# Tuning a minibinder against an RNA 2',3'-cyclic phosphodiesterase

The target was an RNA 2',3'-cyclic phosphodiesterase from Bacillaceae, and the starting design was a 68-residue minibinder. All structures and outcomes here were computed rather than measured, so every statement about binding is a prediction from a modelled interface.

Target sequence: MNEQHYFLSVPVSAEIKELYSKHLADLKKQYPFKQWPHPEDLHITLVFLGAVSTKKRQELIEQINQTLNSSGLSSFTLRIGGLNTFGNERSPRILWADVQGNLEKLHKLQREINGVCQNLDLRTDNRPYRPHMTIAKKWVGQMEFLLSDDPFTESFVEWDIPYFQLIEIHPKQSPKYKEIQRFNLGGE

Starting design: QEDEEEEEEEEERQLYLKEYVDAVEENVLIYLQMKAEQLGGELSEEEFEILFEKEFKEEMREFFAQYQ

Predicted complex (target, then binder):
């Protein structure tokens, strides 16, 4: 029996999606990575879950709402930072954009929600959280990677985070990430 | 007919598995880079790759053990 797959995420703004879309063709030409997200799939993961049963999903939604009522979690502002890489510097595995702004509130949100997932025995990652937005994966260029043009570093795009999302993954679609539940952080 | 449905379900399962594996790979890479930064860049690129392969294989072994 196939279970649906999920992750919890904070959204990125339409402005960030537009910035990415505007530069995507040039970025692909300059930085030959194999995989590039659809602009509507850009996100900042809070907790990656994988397969979750319908019953556990309902329990998760209920427990998140209870946590929101008691935890003092509130809306906050983030800012997109510049591009960086993970993996071999000359042949990186991941190209990503840094996340800046009210990182204290973002980390608090992530800790609280990760704790809810753990209490429900959902599979979570317990390594330290580093917020980021993945831009591309798997370098396939003939030349060594060299970061030069970076449309994100000077953009200075800020956005508010008034909610976070439970995202359902539909890997045969493009875009493949579908919001199925929204959790308001207050200060709407 | 039945065989086609099983193949399609297996293909879909592999796509979901790939999404999960990609997420774990990303998290392991990030974690190791954070550790290297804490050590002031003391890890060589070769040491980094060795630790990445070990950590990633360990995670995948645990995942597949539970998947049974």

The binder's first helix made most of the contacts. Its L15, Y16 and E19 lay against the target patch around I169 and P171, its Y20 and A23 covered target F48, and its L29 and I30 packed on target F86. The second helix added contacts with target R93, R123 and R127.

Each trial applied mutations to the baseline, meaning the best design so far, and was compared with it. Mutations always refer to the binder.

## 1. E8K + L15A + E37D

In the first helix, E8 grazed target K172, L15 packed on target P171 and K172, and E37 formed a salt bridge with target R130. Predicted binding showed essentially no change, so the starting design remained the baseline.

K8 made no steady contact, A15 kept only P171, and D37 preserved the bridge. Binder E11 also paired with K172, which may have offset the lost packing.

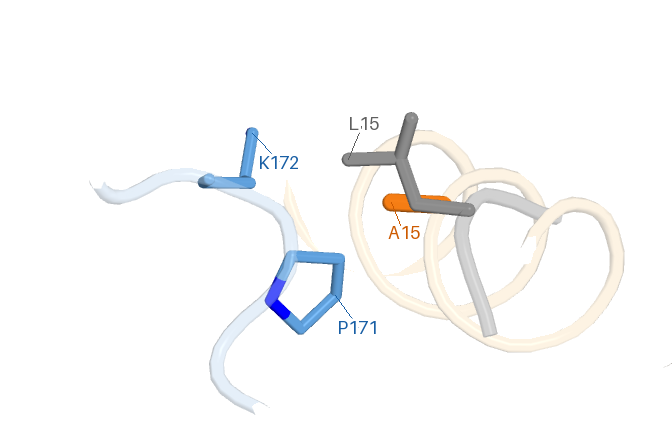
L15A beside target P171 and K172, with the old side chain gray, the new one orange and target residues blue. The close-ups each come from a single predicted structure, whose polar contacts are dashed; some don't hold up in repeat predictions, and the text doesn't count them.

## 2. Y16F + Y20S + Q33Y

Y16 packed on target H5 and P171 and hydrogen-bonded to target Q4 and the I169 backbone. Y20 touched target F48 and R123, and Q33 rested on target F86. With these mutations, the complex was predicted to hold about as before, and the baseline stood.

F16 retained packing without the hydrogen bonds, and S20 lost R123. Y33 added a hydrogen bond to target N84 and packing on target W96. Gains and losses may have cancelled.

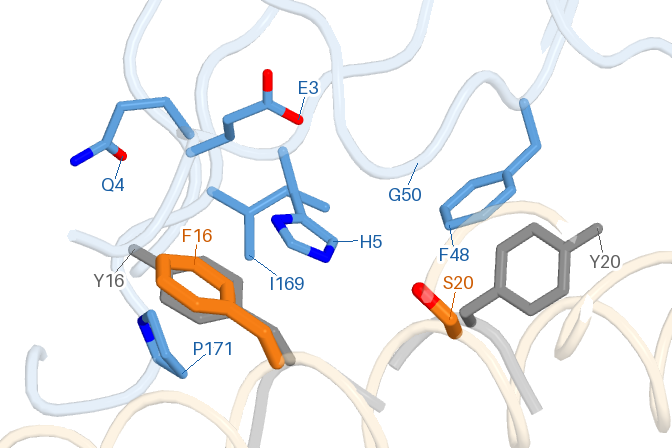
Y16F and Y20S with target Q4, H5, F48, G50, I169 and P171.

## 3. F63Y

F63, in the second helix, packed on target R123. The computed verdict on F63Y was that it stabilized binding, and this variant became the baseline.

Y63 left R123 and only brushed target H5. Binder Y20 gained packing on target G50, while binder N27 and Q66 each lost an interaction. The mutation was isolated, but these contacts did not explain its benefit.

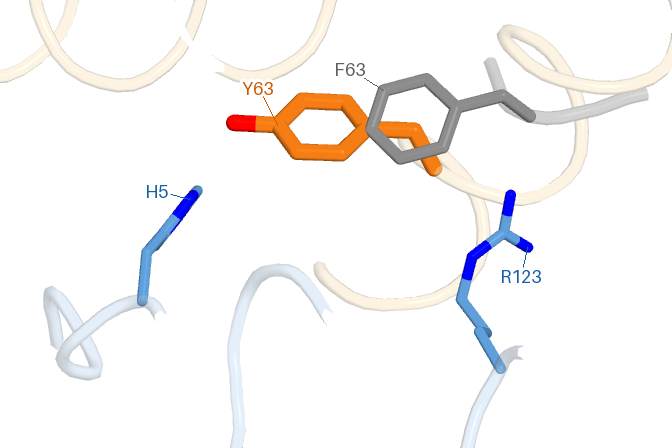
F63Y with target H5 and R123.

## 4. E19Q + Y31W + E55P

E19 packed on target I169, P171 and K176, also forming a salt bridge with that lysine. Y31 lay on target R127 and P128, and E55, in the second helix, paired with R127. The predicted effect on binding was strongly negative, and the mutations were discarded.

Q19 hydrogen-bonded to target K176 and Y177, W31 lost P128, and P55 made no steady contact. Binder E59 also lost a bridge to target R123. Proline lacks the backbone NH that a helix needs, so it may have disturbed the second helix, although its share could not be separated.

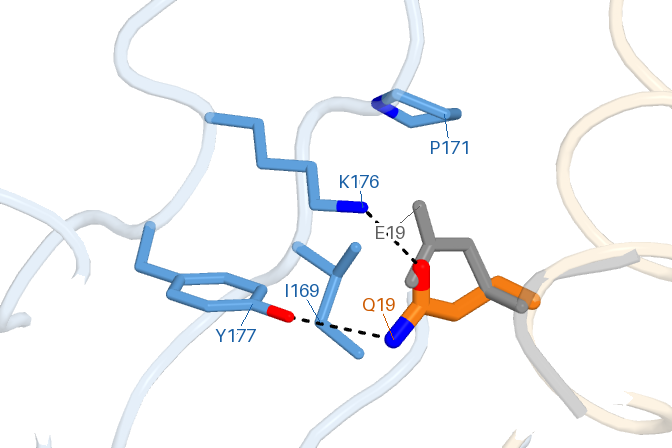
E19Q with target I169, P171, K176 and Y177.

## 5. Y16A + E26Q

Y16 sat against target Q4, H5, I169 and P171. E26 packed on target I94, hydrogen-bonded to target H132 and T134, and paired with target K137. After Y16A + E26Q, predicted affinity was about the same, leaving the baseline in place.

A16 touched only H5, while Q26 kept I94 and hydrogen-bonded to H132 and K137. Binder E11 and E12 picked up target K172 and P171, respectively. Neither the ring at 16 nor the charge at 26 appeared indispensable.

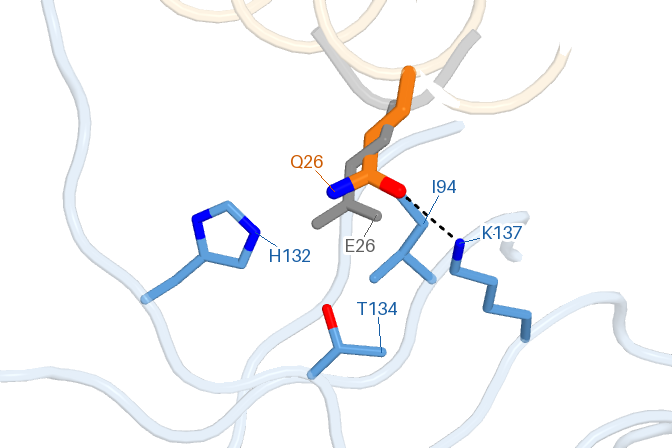
E26Q with target I94, H132, T134 and K137.

## 6. E19Q + I30L + Y31H

E19 bridged to target K176, I30 packed on target F86, R130 and H132, and Y31 covered target R127 and P128. This combination was predicted to hurt binding and was dropped.

Q19 again traded its salt bridge for hydrogen bonds, L30 lost H132, and H31 lost P128. Both replacements of Y31 had now given up that proline, suggesting that tyrosine fitted it better. Both came with E19Q, however, so the cause stayed uncertain.

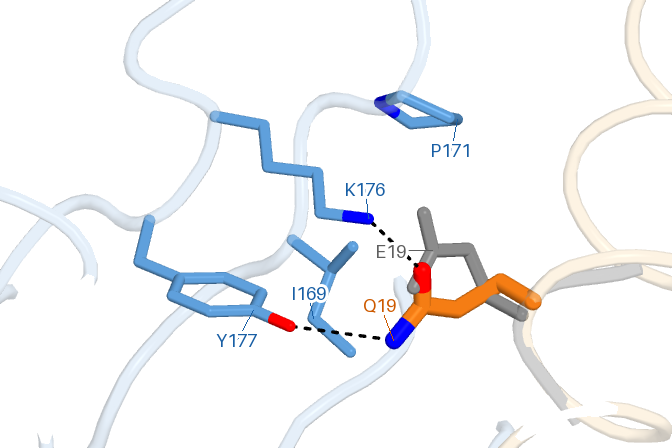
E19Q beside target I169, P171, K176 and Y177.

## 7. E12M + Q66R

E12, in the first helix, had no steady target contact, and Q66, near the binder's C-terminus, only skimmed target R123. The predicted change in binding was an increase, and both mutations entered the baseline.

M12 packed on target P171 and K172, where a flexible nonpolar chain suits the proline ring and the lysine's hydrocarbon stem. R66 packed on R123 and hydrogen-bonded to the backbone of target D121. Binder E11 paired with K172, and binder Y67 settled on target A51. Either mutation, or both, could have supplied the gain.

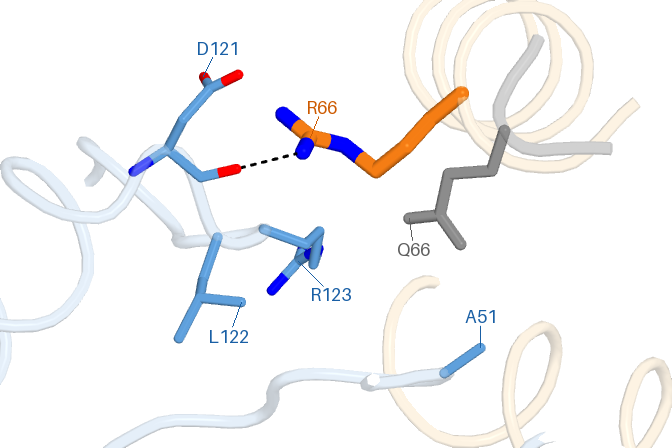
Q66R with target A51, D121, L122 and R123.

## 8. D22A + R66E + Y67R

D22, in the first helix, paired with target K138. R66 held target D121 and R123, while Y67 packed on target A51 and hydrogen-bonded to the backbone of target L49. Owing to these mutations, the modelled complex weakened, so none was kept.

A22 lost its bridge, and R67 made only glancing contacts. E66 and binder E62 both paired with R123, yet this apparently failed to repay the lost bridge, packing and backbone bonds.

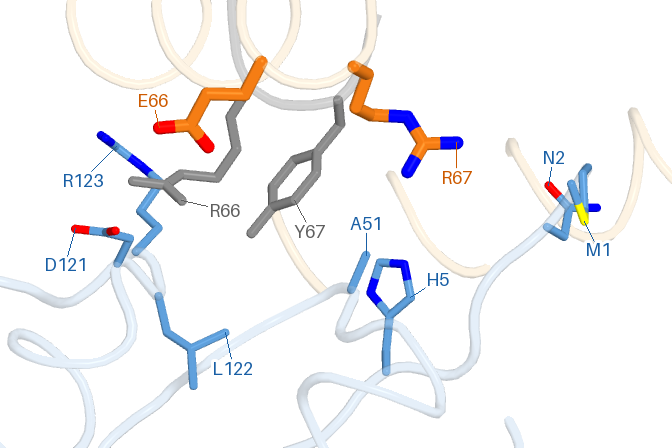
R66E and Y67R with target H5, A51, D121, L122 and R123.

## 9. E19M + E45A + E59A

E19 paired with target K176. In the second helix, E45 grazed target N88, and E59 formed salt bridges with target R123 and R127. The variant was predicted to be strongly destabilizing for binding and was set aside.

M19 kept the packing without the bridge, A45 remained marginal, and A59 hardly reached R127. Losing an acid that served both arginines was a plausible major cost, though E59A was not tested alone.

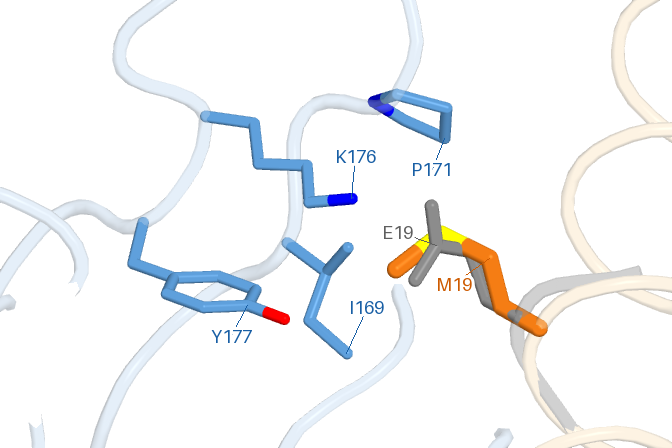
E19M with target I169, P171, K176 and Y177.

## 10. K18H + E19I + E25K

In the first helix, K18 brushed target Q35, E19 bridged to target K176, and E25 bridged to target R93. The predicted effect on binding was roughly neutral, and the baseline was retained.

H18 stayed peripheral, I19 packed on target I169 and P171, and K25 packed on R93 despite their like charges. Both bridges thus seemed dispensable here. Loss of charge at 19 was therefore unlikely to explain the earlier setbacks by itself.

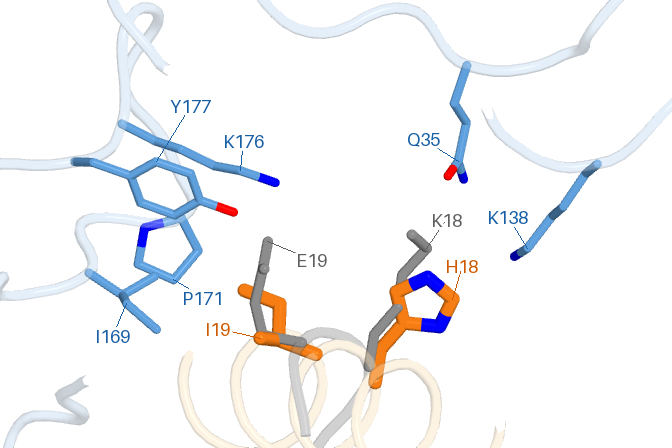
K18H and E19I with target Q35, K138, I169, P171 and K176.

## 11. E11D + V28A

E11 formed a salt bridge with target K172, and V28, further along the first helix, lightly touched target R127. After E11D + V28A, predicted affinity was lower, and neither was carried forward.

D11 made no steady contact, whereas A28 still grazed R127. Aspartate is one methylene shorter than glutamate and probably fell short of the lysine, although a cost from V28A could not be excluded.

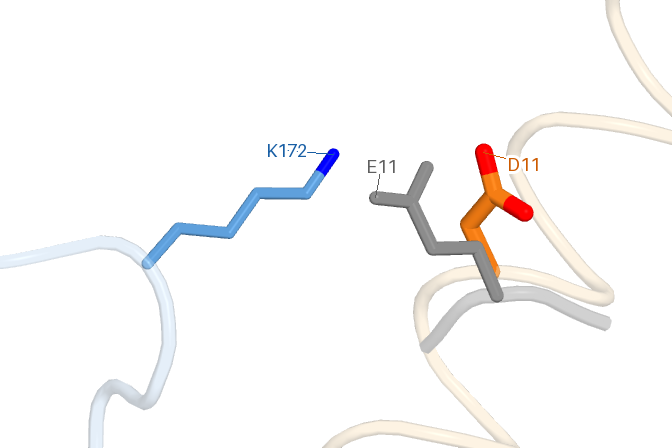
E11D with target K172.

## 12. R13K + E26D + N27E

In the first helix, R13 had no steady contact, E26 engaged target I94, H132, T134 and K137, and N27 hydrogen-bonded to target D125. The change was predicted to help binding, and all three mutations joined the baseline.

K13 stayed off the target. D26 kept I94 and the K137 bridge but lost the hydrogen bonds. E27 gained a bridge to target R123 and packed on D125 despite their like charges. That new bridge was a plausible source of the gain, but no variant isolated it.

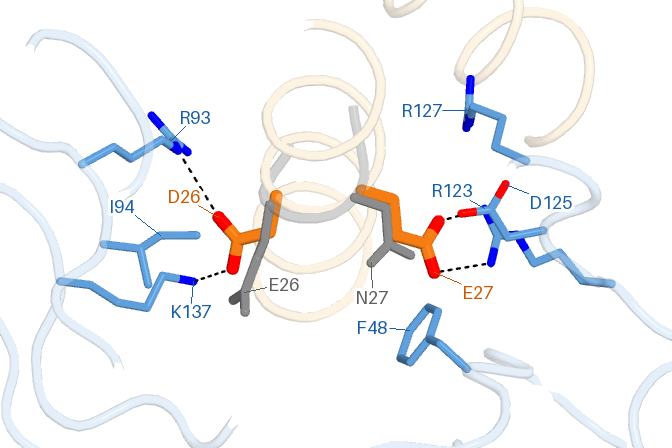
E26D and N27E with target I94, R123, D125, R127 and K137.

## 13. V24A + R66L

V24, in the first helix, grazed target R123, while R66 packed on it and bonded to the backbone of target D121. Predicted binding decreased, so the baseline was unchanged.

Neither new residue kept a steady contact, and binder Y67 lost a hydrogen bond to the target A51 backbone. Like glutamate in trial 8, leucine cannot donate a side-chain hydrogen bond. This suggested that arginine helped anchor the C-terminal end, though both tests included other mutations.

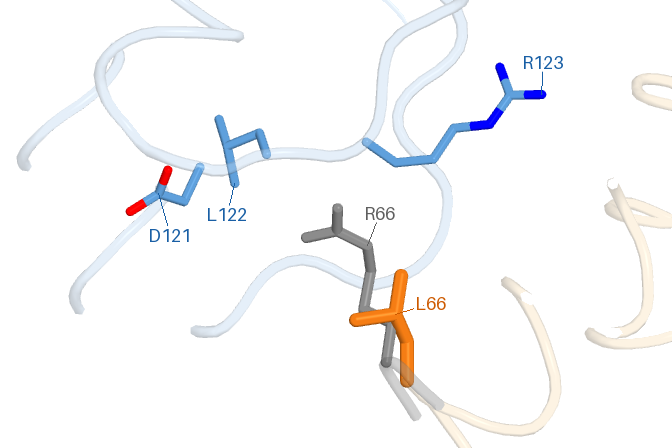
R66L with target D121, L122 and R123.

## 14. Q33N + E45D

Q33 packed on target F86 and hydrogen-bonded to the backbone of target T85 and G87, while E45 only skimmed target N88. With both side chains shortened, the modelled complex held much as before, and the baseline stood.

N33 kept F86 and G87 but lost T85, and D45 gained a hydrogen bond to N88. These small changes may have balanced out.

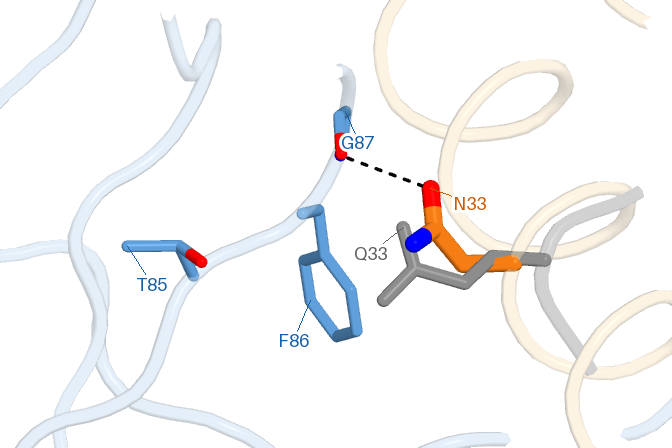
Q33N with target T85, F86 and G87.

## 15. A23Q

A23, midway along the first helix, packed on target F48. The computed verdict on A23Q was about neutral for binding, and alanine was retained.

Q23 still packed on F48, while binder E19, Y20 and L29 each lost some packing. The site apparently had room for a longer side chain but offered it no new partner.

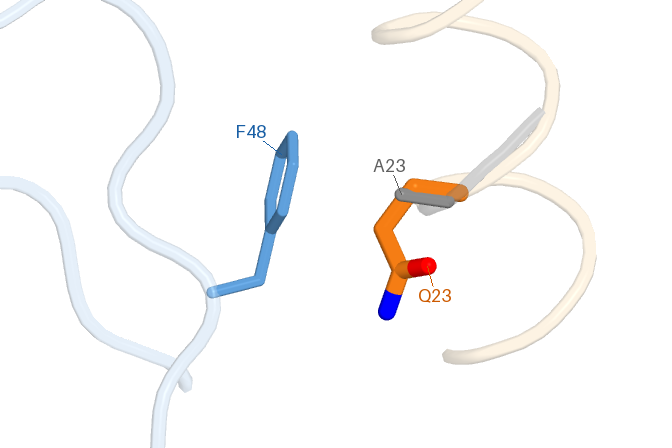
A23Q with target F48.

## 16. Y16K

Y16 hydrogen-bonded to target Q4 and packed on target H5 and P171. The predicted effect of Y16K on binding was negative, and it was not kept.

K16 retained H5 and bonded to target N2 and the target E3 backbone, but left P171. Binder E19 and L29 also lost packing. Alanine had been tolerated here in trial 5, alongside E26Q, so losing the ring was an incomplete explanation. A positive charge may have been unwelcome beside this partly nonpolar patch.

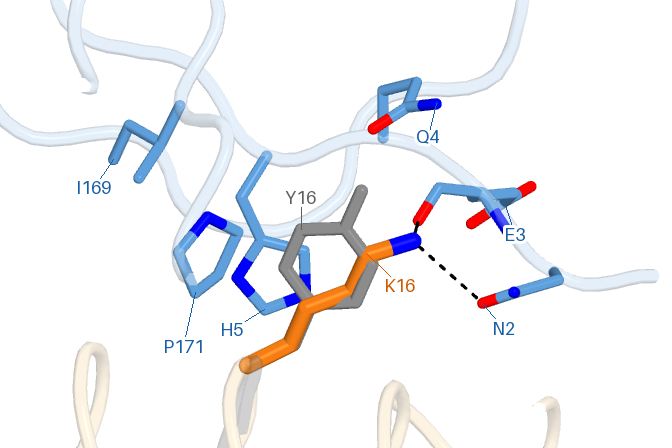
Y16K with target N2, E3, Q4, H5, I169 and P171.

## The final design and what the target favors

The best design came from trial 12 and carried E12M + R13K + E26D + N27E + F63Y + Q66R. It was predicted to bind far better than the start, with a confidently modelled interface.

Final design: QEDEEEEEEEEMKQLYLKEYVDAVEDEVLIYLQMKAEQLGGELSEEEFEILFEKEFKEEMREYFARYQ

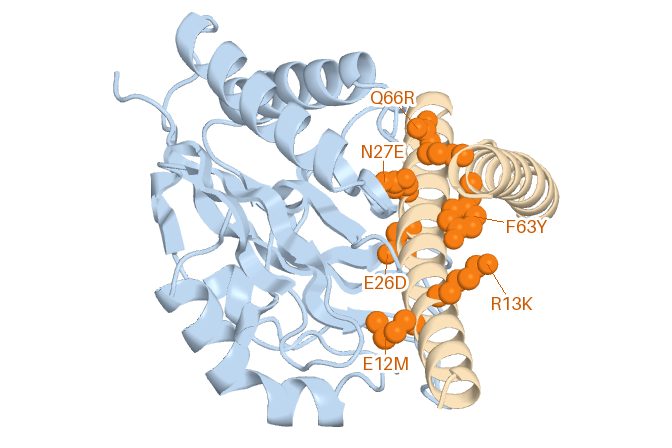
The whole final complex, with the target pale blue, the binder pale orange and side chains that differ from the start shown as orange spheres.

The predictions favor a first helix that covers the target's exposed nonpolar patches. Binder M12, L15 and Y16 packed around target P171, binder Y20 and A23 on target F48, binder L29 and I30 on target F86 and I94, and binder Y31 and M34 on target P128. L29 and M34 were never varied, so only their contacts argued for them.

Around that packing, the predictions favor acids that reach the target's basic residues, especially binder E11 for K172, E27 for R123, E55 for R127, and E59 for both arginines. Near the C-terminus, they favor tyrosine at 63, arginine at 66 and tyrosine at 67, the last two bonding to the target backbone. Binder positions 15, 20, 23, 25, 26 and 33 accepted substitutions, and isoleucine was tolerated at 19.

The clearest mutation to avoid is lysine at 16. The predictions also caution against proline in the second helix, shortening E11, removing the acid at 59, and replacing Y31 or R66, although those lessons came from combined mutations.